# Mutating a nanobody against a MerR family regulator

An arginine stood out on the largely helical binding site of the target, a MerR family transcriptional regulator from Eubacteriales. Both CDR1 and CDR3 of the starting nanobody rested against it.

Target sequence, possibly one domain of the protein: MLKIGEFSKLTQVSVRMLPHYDEIGLLKPAETDRLTDYRYYKEEQLPAMCRIKALKDMGFSLADIIRIMQLDGDNAALDDFLESRRAELCATLAETEYRLKLIDIAKKCGNFFDSNSAYAAKYRQCTNQIPPEAFASGGIC

Starting nanobody: QVQLQESGGGLVQAGGSLRLSCAASGNTFGIYLMGWYRQAPGKEREFVAAITYYGITYYADSVKGRFTISRDNAKNTVYLQMNSLKPEDTAVYYCASILFGYWGQGTQVTVSS

Backbone model:
Amino acid sequence: MLKIGEFSKLTQVSVRMLPHYDEIGLLKPAETDRLTDYRYYKEEQLPAMCRIKALKDMGFSLADIIRIMQLDGDNAALDDFLESRRAELCATLAETEYRLKLIDIAKKCGNFFDSNSAYAAKYRQCTNQIPPEAFASGGIC
Amino acid sequence: QVQLQESGGGLVQAGGSLRLSCAASGNTFGIYLMGWYRQAPGKEREFVAAITYYGITYYADSVKGRFTISRDNAKNTVYLQMNSLKPEDTAVYYCASILFGYWGQGTQVTVSS
């Protein structure tokens, strides 16, 4: 049995986060002392924590990670979750690239805060000059 | 899926070193979290080490400071450098895709005194 501080070191997860993971049902301690409410863990729980941390690194929410951990060896379902997350990140990348182009155009086209109608016409001219290849995702997606 | 092939096991004297290799292929996500487990005769399979695609490592307490996990992403290969080997390290060592729970066939490591 490992105390929370020992398990925190082994897993590289903070002593603050381990109680939170217990409360939300993500990772339960192996034993809780009924008199003190002190949490005890087992080294056998290290692989489960490594999985949780890997999924966090991929940007999954804790709610999604709870669902993924409940799949319990259903690797087709796991792959579907991973592919869905990849699709979400690809959409965010495309949206971010578009927003960067808009900022570049605003910088290129001069006085963005000019309320004159001439700015609106100039802005439309600048946006029409964005090359078609600028909307490509760069092959990651 | 993920295909895993271990190599590099063998017989070594106590205090010696050995390097295990695991060639991995298949699902891109299946190689993200790779690791090693081991099983001695009459004992449960135990975790040894893990490494993420970006090089974050985890070690069992019993091997920390003696074993080093590494990976070469260009070759899709994971390594376990085992130094200061002890008779207690004698086991079958399994490469694993930890996210998906896949295991290789195992390679025998025997440490003689």
């Amino acid at each position: 049995m490992l105390k929370i501080g020992e398990f925190s070191k082994l897993t590289q997860v903070s002593v603050r986060m381990l109680p939170h993971y217990d409360e939300i049902g993500l990772l339960k301690p192996a034993e809780t002392d009924r008199l003190t409410d002190y949490r005890y863990y087992k080294e056998e729980q290290l692989p489960a924590m490594c999985r949780i941390k890997a999924l966090k690194d991929m940007g999954f929410s804790l709610a999604d990670i709870i669902r993924i951990m409940q799949l319990d060896g259903d690797n087709a379902a796991l792959d579907d979750f991973l592919e869905s997350r990849r699709a979400e990140l690809c959409a965010t990348l495309a949206e971010t690239e578009y927003r960067l182009k808009l900022i570049d155009i605003a910088k290129k086209c001069g006085n963005f805060f000019d309320s004159n109608s001439a700015y609106a016409a100039k802005y439309r001219q600048c946006t029409n000059q964005i090359p078609p290849e600028a909307f490509a995702s760069g092959g990651i997606c | 899926q993920v295909q895993l092939q271990e190599s590099g096991g063998g017989l070594v004297q106590a205090g010696g070193s050995l390097r295990l290799s695991c060639a991995a292929s298949g699902n891109t996500f299946g190689i993200y979290l790779m690791g090693w487990y081991r099983q001695a005769p009459g004992k449960e399979r135990e975790f040894v080490a893990a490494i993420t695609y970006y090089g974050i490592t985890y070690y069992a307490d019993s091997v920390k400071g003696r074993f080093t996990i590494s990976r070469d992403n260009a070759k899709n290969t994971v390594y376990l450098q085992m130094n200061s080997l002890k008779p207690e390290d004698t086991a079958v060592y399994y490469c694993a895709s930890i996210l998906f729970g896949y295991w290789g066939q195992g390679t025998q490591v025997t440490v003689s005194s």

All structures and all effects on binding came from computation, not measurement. Numbering runs sequentially along each chain and follows no antibody scheme. Each round mutated the incumbent, meaning the best nanobody so far.

## Round 1: threonine 28 to serine

Changing threonine 28 to serine in CDR1 was expected to enhance affinity, and this variant became the incumbent. Neither residue touched the target consistently, and the binder's Leu33 lost its contact with target Ala54, so the contacts did not explain the gain.

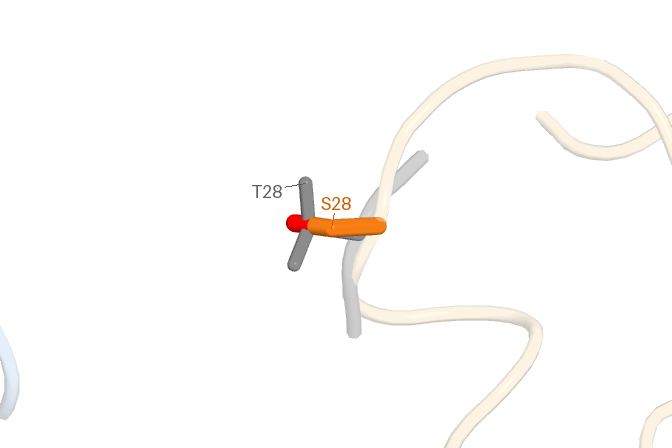
Threonine 28 to serine, with the old side chain gray and the new one orange; target residues, blue in other close-ups, were too distant to draw. In every panel, a dashed line is a polar contact in that particular model; the text goes by what most predictions agree on, which may be fewer bonds.

## Round 2: phenylalanine 100 to methionine

Predicted affinity was far lower after mutating phenylalanine 100 to methionine in CDR3. The phenylalanine had lain against target Asn75, Leu78, Asp79 and Leu82, with a backbone hydrogen bond to Asn75. Methionine held none of these, and contacts shifted in all three CDRs. A flexible hydrophobic chain apparently could not replace the flat ring.

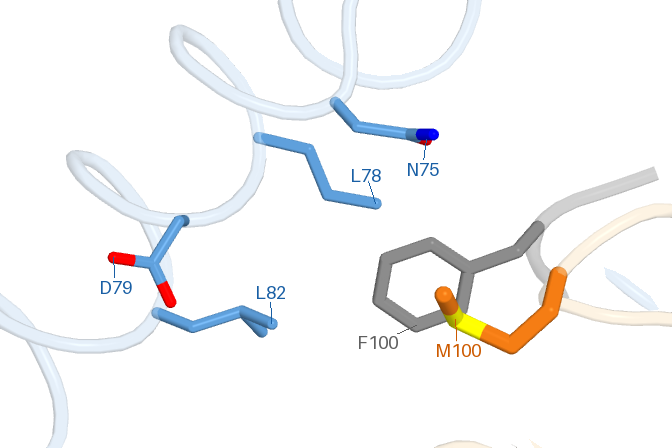
Phenylalanine 100 to methionine, beside target Asn75, Leu78, Asp79 and Leu82.

## Round 3: isoleucine 56 to threonine

In CDR2, isoleucine 56 to threonine was computed to be unfavorable. Both side chains only grazed target Gln12, and the binder's Leu99 gained packing against target Arg51. Neither observation accounted for the decline.

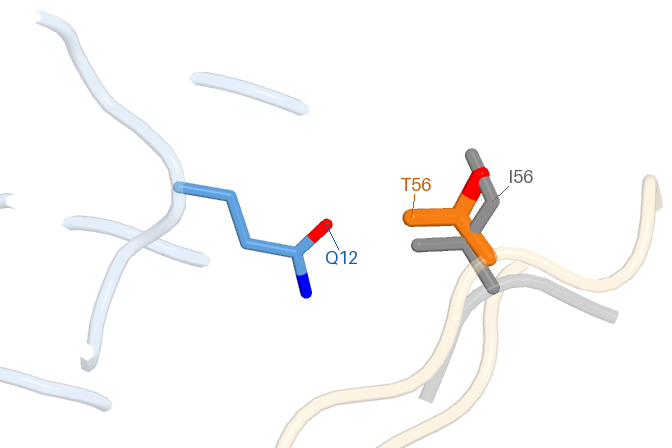
Isoleucine 56 to threonine, near target Gln12.

## Round 4: leucine 99 to arginine, phenylalanine 100 to histidine

Together, leucine 99 to arginine and phenylalanine 100 to histidine were expected to reduce affinity sharply. Leu99 had contacted target Leu55 and made a backbone hydrogen bond to Arg51, while Phe100 covered target Leu78 and Leu82. The variant could not be placed reliably on the target. Polar side chains probably suited this leucine-rich patch poorly, although the two effects were not separated.

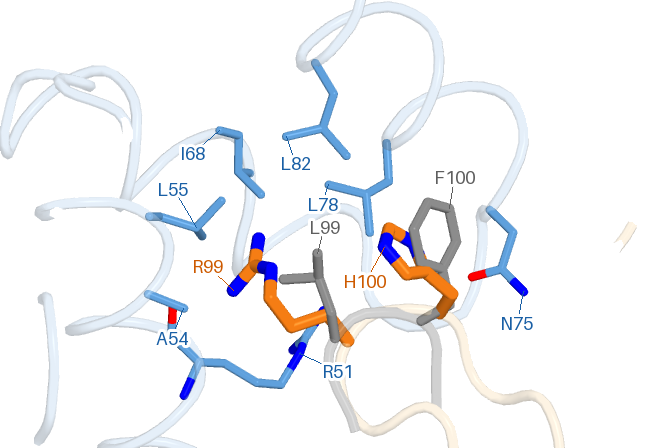
Leucine 99 to arginine and phenylalanine 100 to histidine, overlaid on the incumbent's pose near target Arg51, Leu55, Asn75, Leu78 and Leu82.

## Round 5: leucine 99 to serine, phenylalanine 100 to tyrosine

Pairing leucine 99 to serine with phenylalanine 100 to tyrosine gave much lower predicted affinity. No dependable binding geometry emerged. Serine removed most of the nonpolar surface that had met target Leu55, whereas tyrosine kept the ring and added a hydroxyl. Either mutation could have contributed.

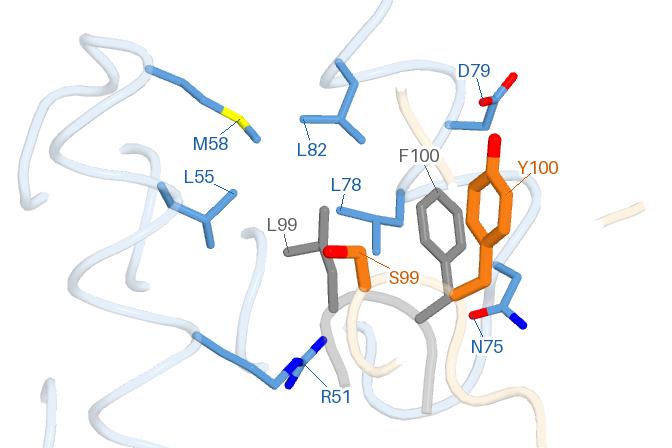
Leucine 99 to serine and phenylalanine 100 to tyrosine, superimposed on the incumbent's pose near target Arg51, Leu55, Asn75 and Asp79.

## Round 6: phenylalanine 100 to tryptophan

Phenylalanine 100 to tryptophan was computed to be strongly unfavorable. The nanobody's position became uncertain, leaving no new contacts to interpret. The larger indole may not have fitted among target Asn75, Leu78, Asp79 and Leu82, suggesting that aromatic character alone was insufficient.

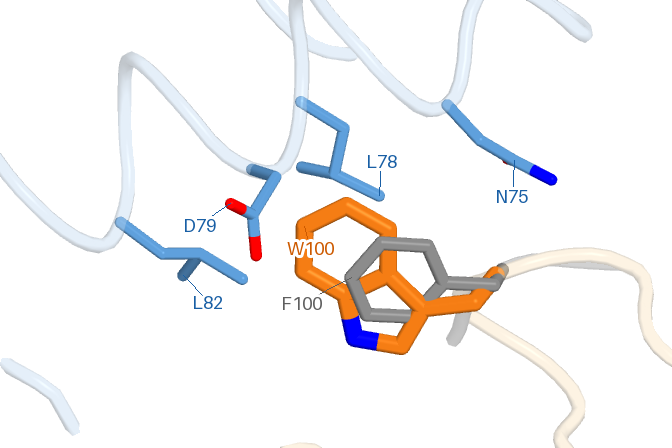
Phenylalanine 100 to tryptophan, placed in the incumbent's pose beside target Asn75, Leu78, Asp79 and Leu82.

## Round 7: leucine 99 to glutamate

With leucine 99 to glutamate, predicted affinity was far lower. The model gave no trustworthy complex. Although glutamate could in principle pair with target Arg51, leucine had hydrogen bonded to that residue through its backbone, while its side chain met target Leu55. Burying a carboxylate there was probably costly.

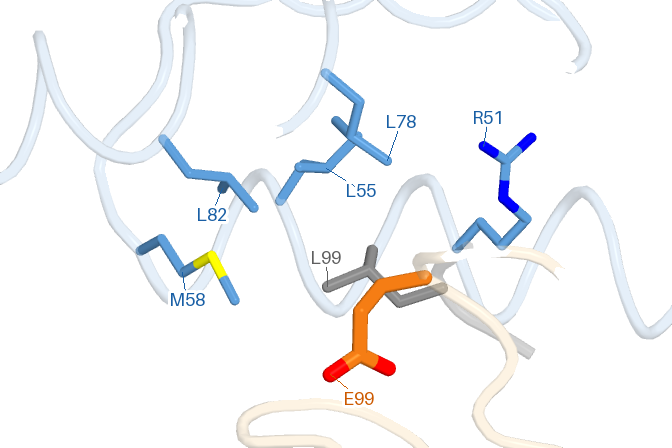
Leucine 99 to glutamate, overlaid on the incumbent's pose among target Arg51, Leu55, Met58, Leu78 and Leu82.

## Round 8: tyrosine 58 to isoleucine

Mutating tyrosine 58 to isoleucine in CDR2 was expected to reduce affinity greatly. Tyrosine had spanned target Gln12, Leu46 and Cys50 and hydrogen bonded to Lys53, whereas the variant had no reliable placement. A short, branched side chain likely could not cover that surface, and it offered no hydroxyl.

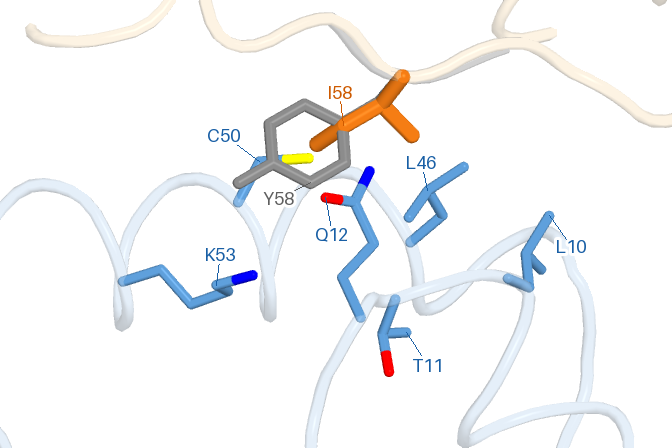
Tyrosine 58 to isoleucine, superimposed on the incumbent's pose near target Gln12, Leu46, Cys50 and Lys53.

## Round 9: tyrosine 59 to glycine

Tyrosine 59 to glycine left predicted affinity about the same, and the incumbent stayed. Both residues merely brushed target Leu10 and Leu46. Unlike its CDR2 neighbor, this ring appeared to add little to the interface.

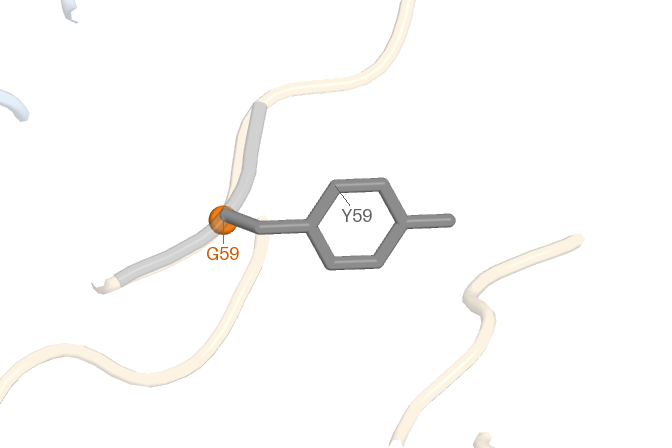
Tyrosine 59 to glycine, with no target residue near enough to show.

## Round 10: phenylalanine 29 to aspartate

The CDR1 mutation phenylalanine 29 to aspartate was computed to be highly unfavorable. The ring had rested on target Leu82 and Glu83. Aspartate gave up that packing and brought a negative charge close to target Asp79, which also lost contact with the binder's Phe100. Repulsion and lost packing plausibly acted together.

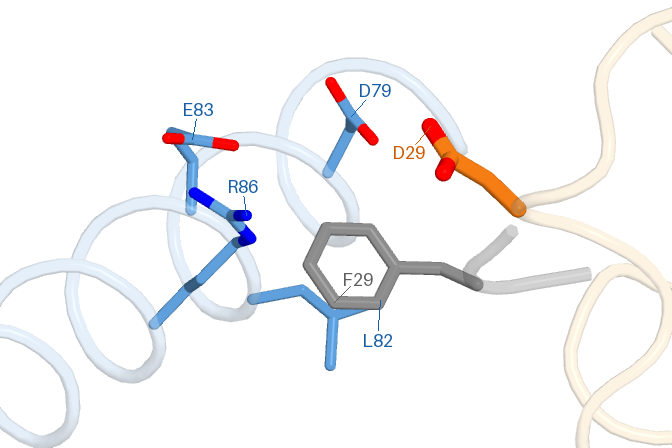
Phenylalanine 29 to aspartate, facing target Asp79, Leu82, Glu83 and Arg86.

## Round 11: tyrosine 59 to methionine

Predicted affinity was essentially unchanged by tyrosine 59 to methionine, which was not kept. Contact with target Leu10 and Leu46 remained marginal, as with glycine, again suggesting a permissive position.

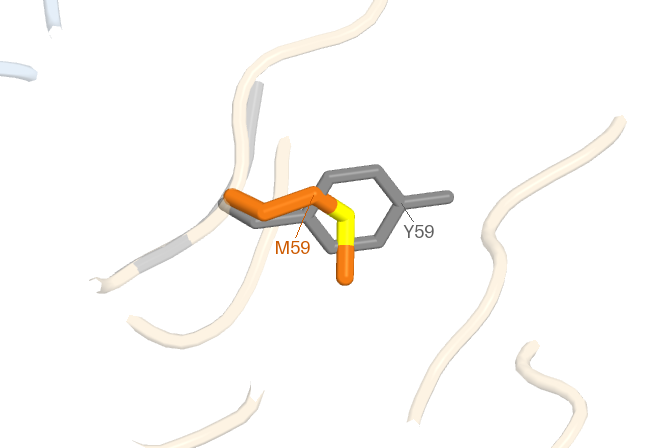
Tyrosine 59 to methionine, with the target too distant to draw.

## Round 12: glycine 101 to leucine

Glycine 101 to leucine in CDR3 gave higher predicted affinity and joined Ser28 in the incumbent. Glycine had made no lasting contact, whereas leucine leaned against target Arg51. Arginine's hydrocarbon stem and flat head can both support packing, which probably outweighed the lost contact between the binder's Phe100 and target Asp79.

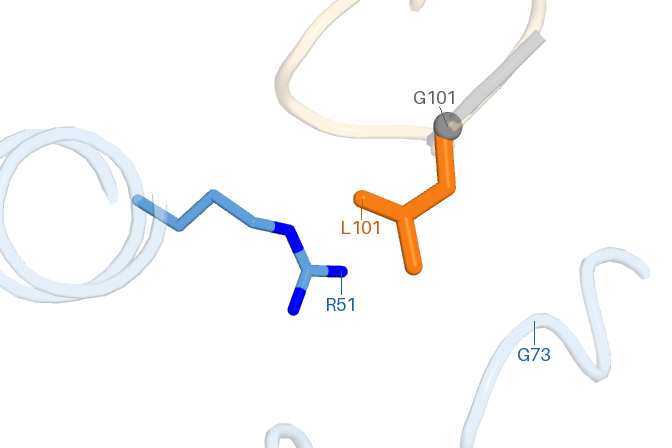
Glycine 101 to leucine, beside target Arg51 and Gly73.

## Round 13: phenylalanine 29 to tyrosine

Phenylalanine 29 to tyrosine was computed to be roughly neutral, so phenylalanine stayed. In the incumbent it touched target Leu82, Glu83 and Arg86. Tyrosine instead covered Asp79, Leu82 and Glu83 and hydrogen bonded to Glu83. That bond may only have repaid the cost of displacing water.

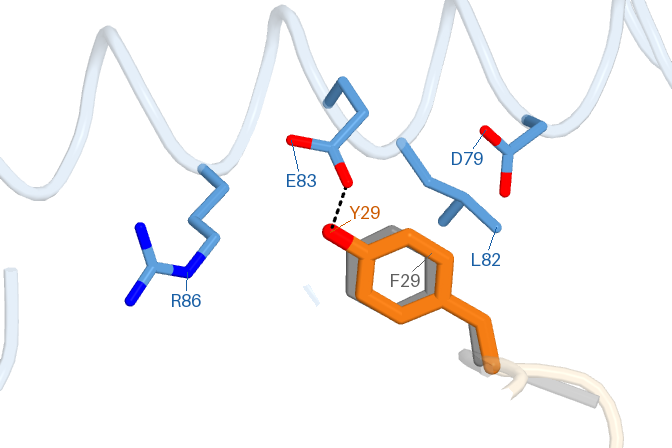
Phenylalanine 29 to tyrosine, alongside target Asp79, Leu82, Glu83 and Arg86.

## Round 14: leucine 99 to phenylalanine

Changing leucine 99 to phenylalanine was expected to reduce affinity substantially. The new residue kept the backbone bond to target Arg51 and the contact with Leu55, and also reached Ala54. However, the binder's Leu101 came off target Arg51, and its Tyr58 came off target Gln12. The extra bulk may have disturbed how the nanobody sat.

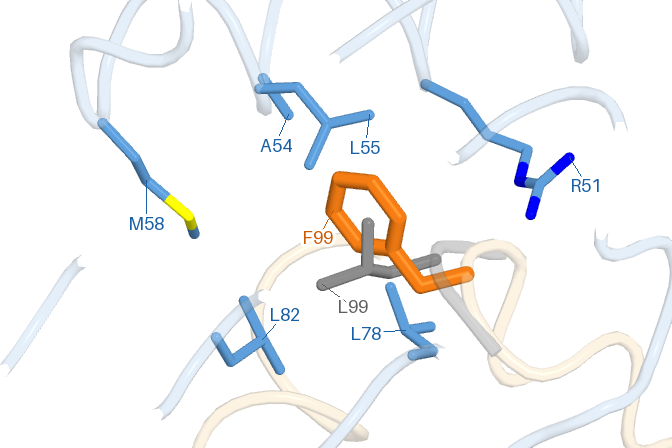
Leucine 99 to phenylalanine, among target Arg51, Ala54, Leu55, Met58, Leu78 and Leu82.

## Round 15: tyrosine 58 to tryptophan, phenylalanine 100 to tyrosine

Combining tyrosine 58 to tryptophan with phenylalanine 100 to tyrosine was computed to be favorable, and both were kept. Trp58 retained packing against target Gln12, Leu46, Cys50 and Lys53. It lost the hydrogen bond to Lys53, but reached target Thr11 and bonded to its backbone.

Tyr100 stayed against target Asn75 and Leu78 and left Leu82. It hydrogen bonded to Asp79 and restored the backbone bond to Asn75, which the previous incumbent lacked. Neither mutation was tested alone, so the credit belonged to the pair. Tyrosine's acceptance here hinted that serine had been the main problem in round 5.

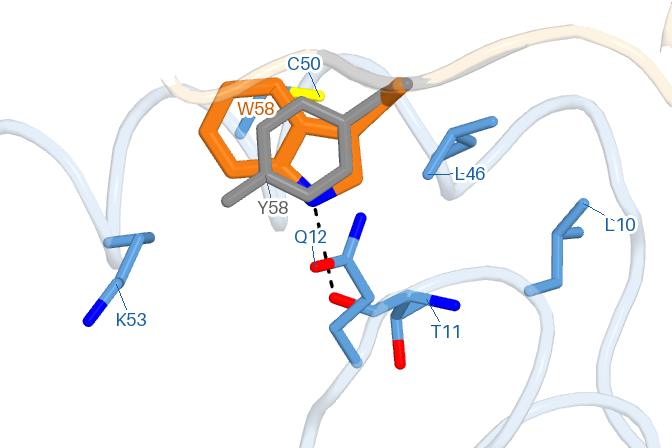
Tyrosine 58 to tryptophan, near target Thr11, Gln12, Leu46, Cys50 and Lys53.

## The resulting design

The best design came from round 15 and carried Ser28, Trp58, Tyr100 and Leu101. Its predicted affinity was far higher than the starting nanobody's, and its interface was modelled with confidence.

Final sequence: QVQLQESGGGLVQAGGSLRLSCAASGNSFGIYLMGWYRQAPGKEREFVAAITYYGITWYADSVKGRFTISRDNAKNTVYLQMNSLKPEDTAVYYCASILYLYWGQGTQVTVSS

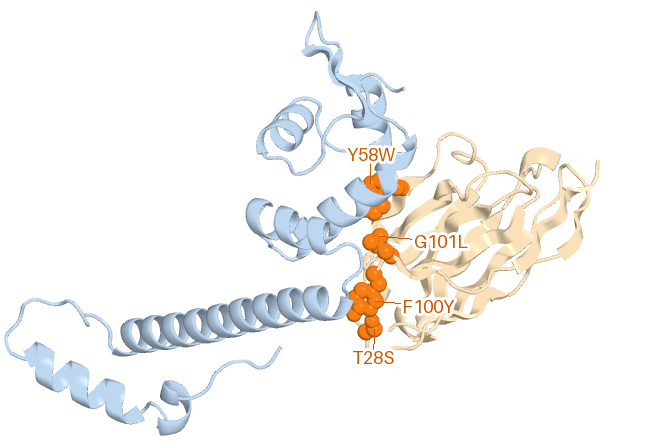
The final complex, with the target pale blue, the nanobody pale orange and the mutated side chains as orange spheres.

## What this target wanted from a binder

The predictions favored a closely fitted CDR3. That meant leucine at 99 against target Leu55 and Leu78, a six-membered aromatic ring at 100 beside target Asn75 and Leu78, and leucine at 101 on target Arg51. They also favored a broad aromatic at binder position 58, over target Leu46 and Cys50, with Trp58 plus Tyr100 the best combination tried. At binder position 29, phenylalanine or tyrosine suited the surface around target Leu82.

Binder position 59 was tolerant, while Ser28 and Ile56 were preferred for unclear reasons. Other contacts, including those of framework Tyr37 and Phe47 with target Pro47, went untested.

The predictions argued against charge or extra bulk at 99, methionine or tryptophan at 100, isoleucine at 58, and an acidic residue at 29 next to target Asp79.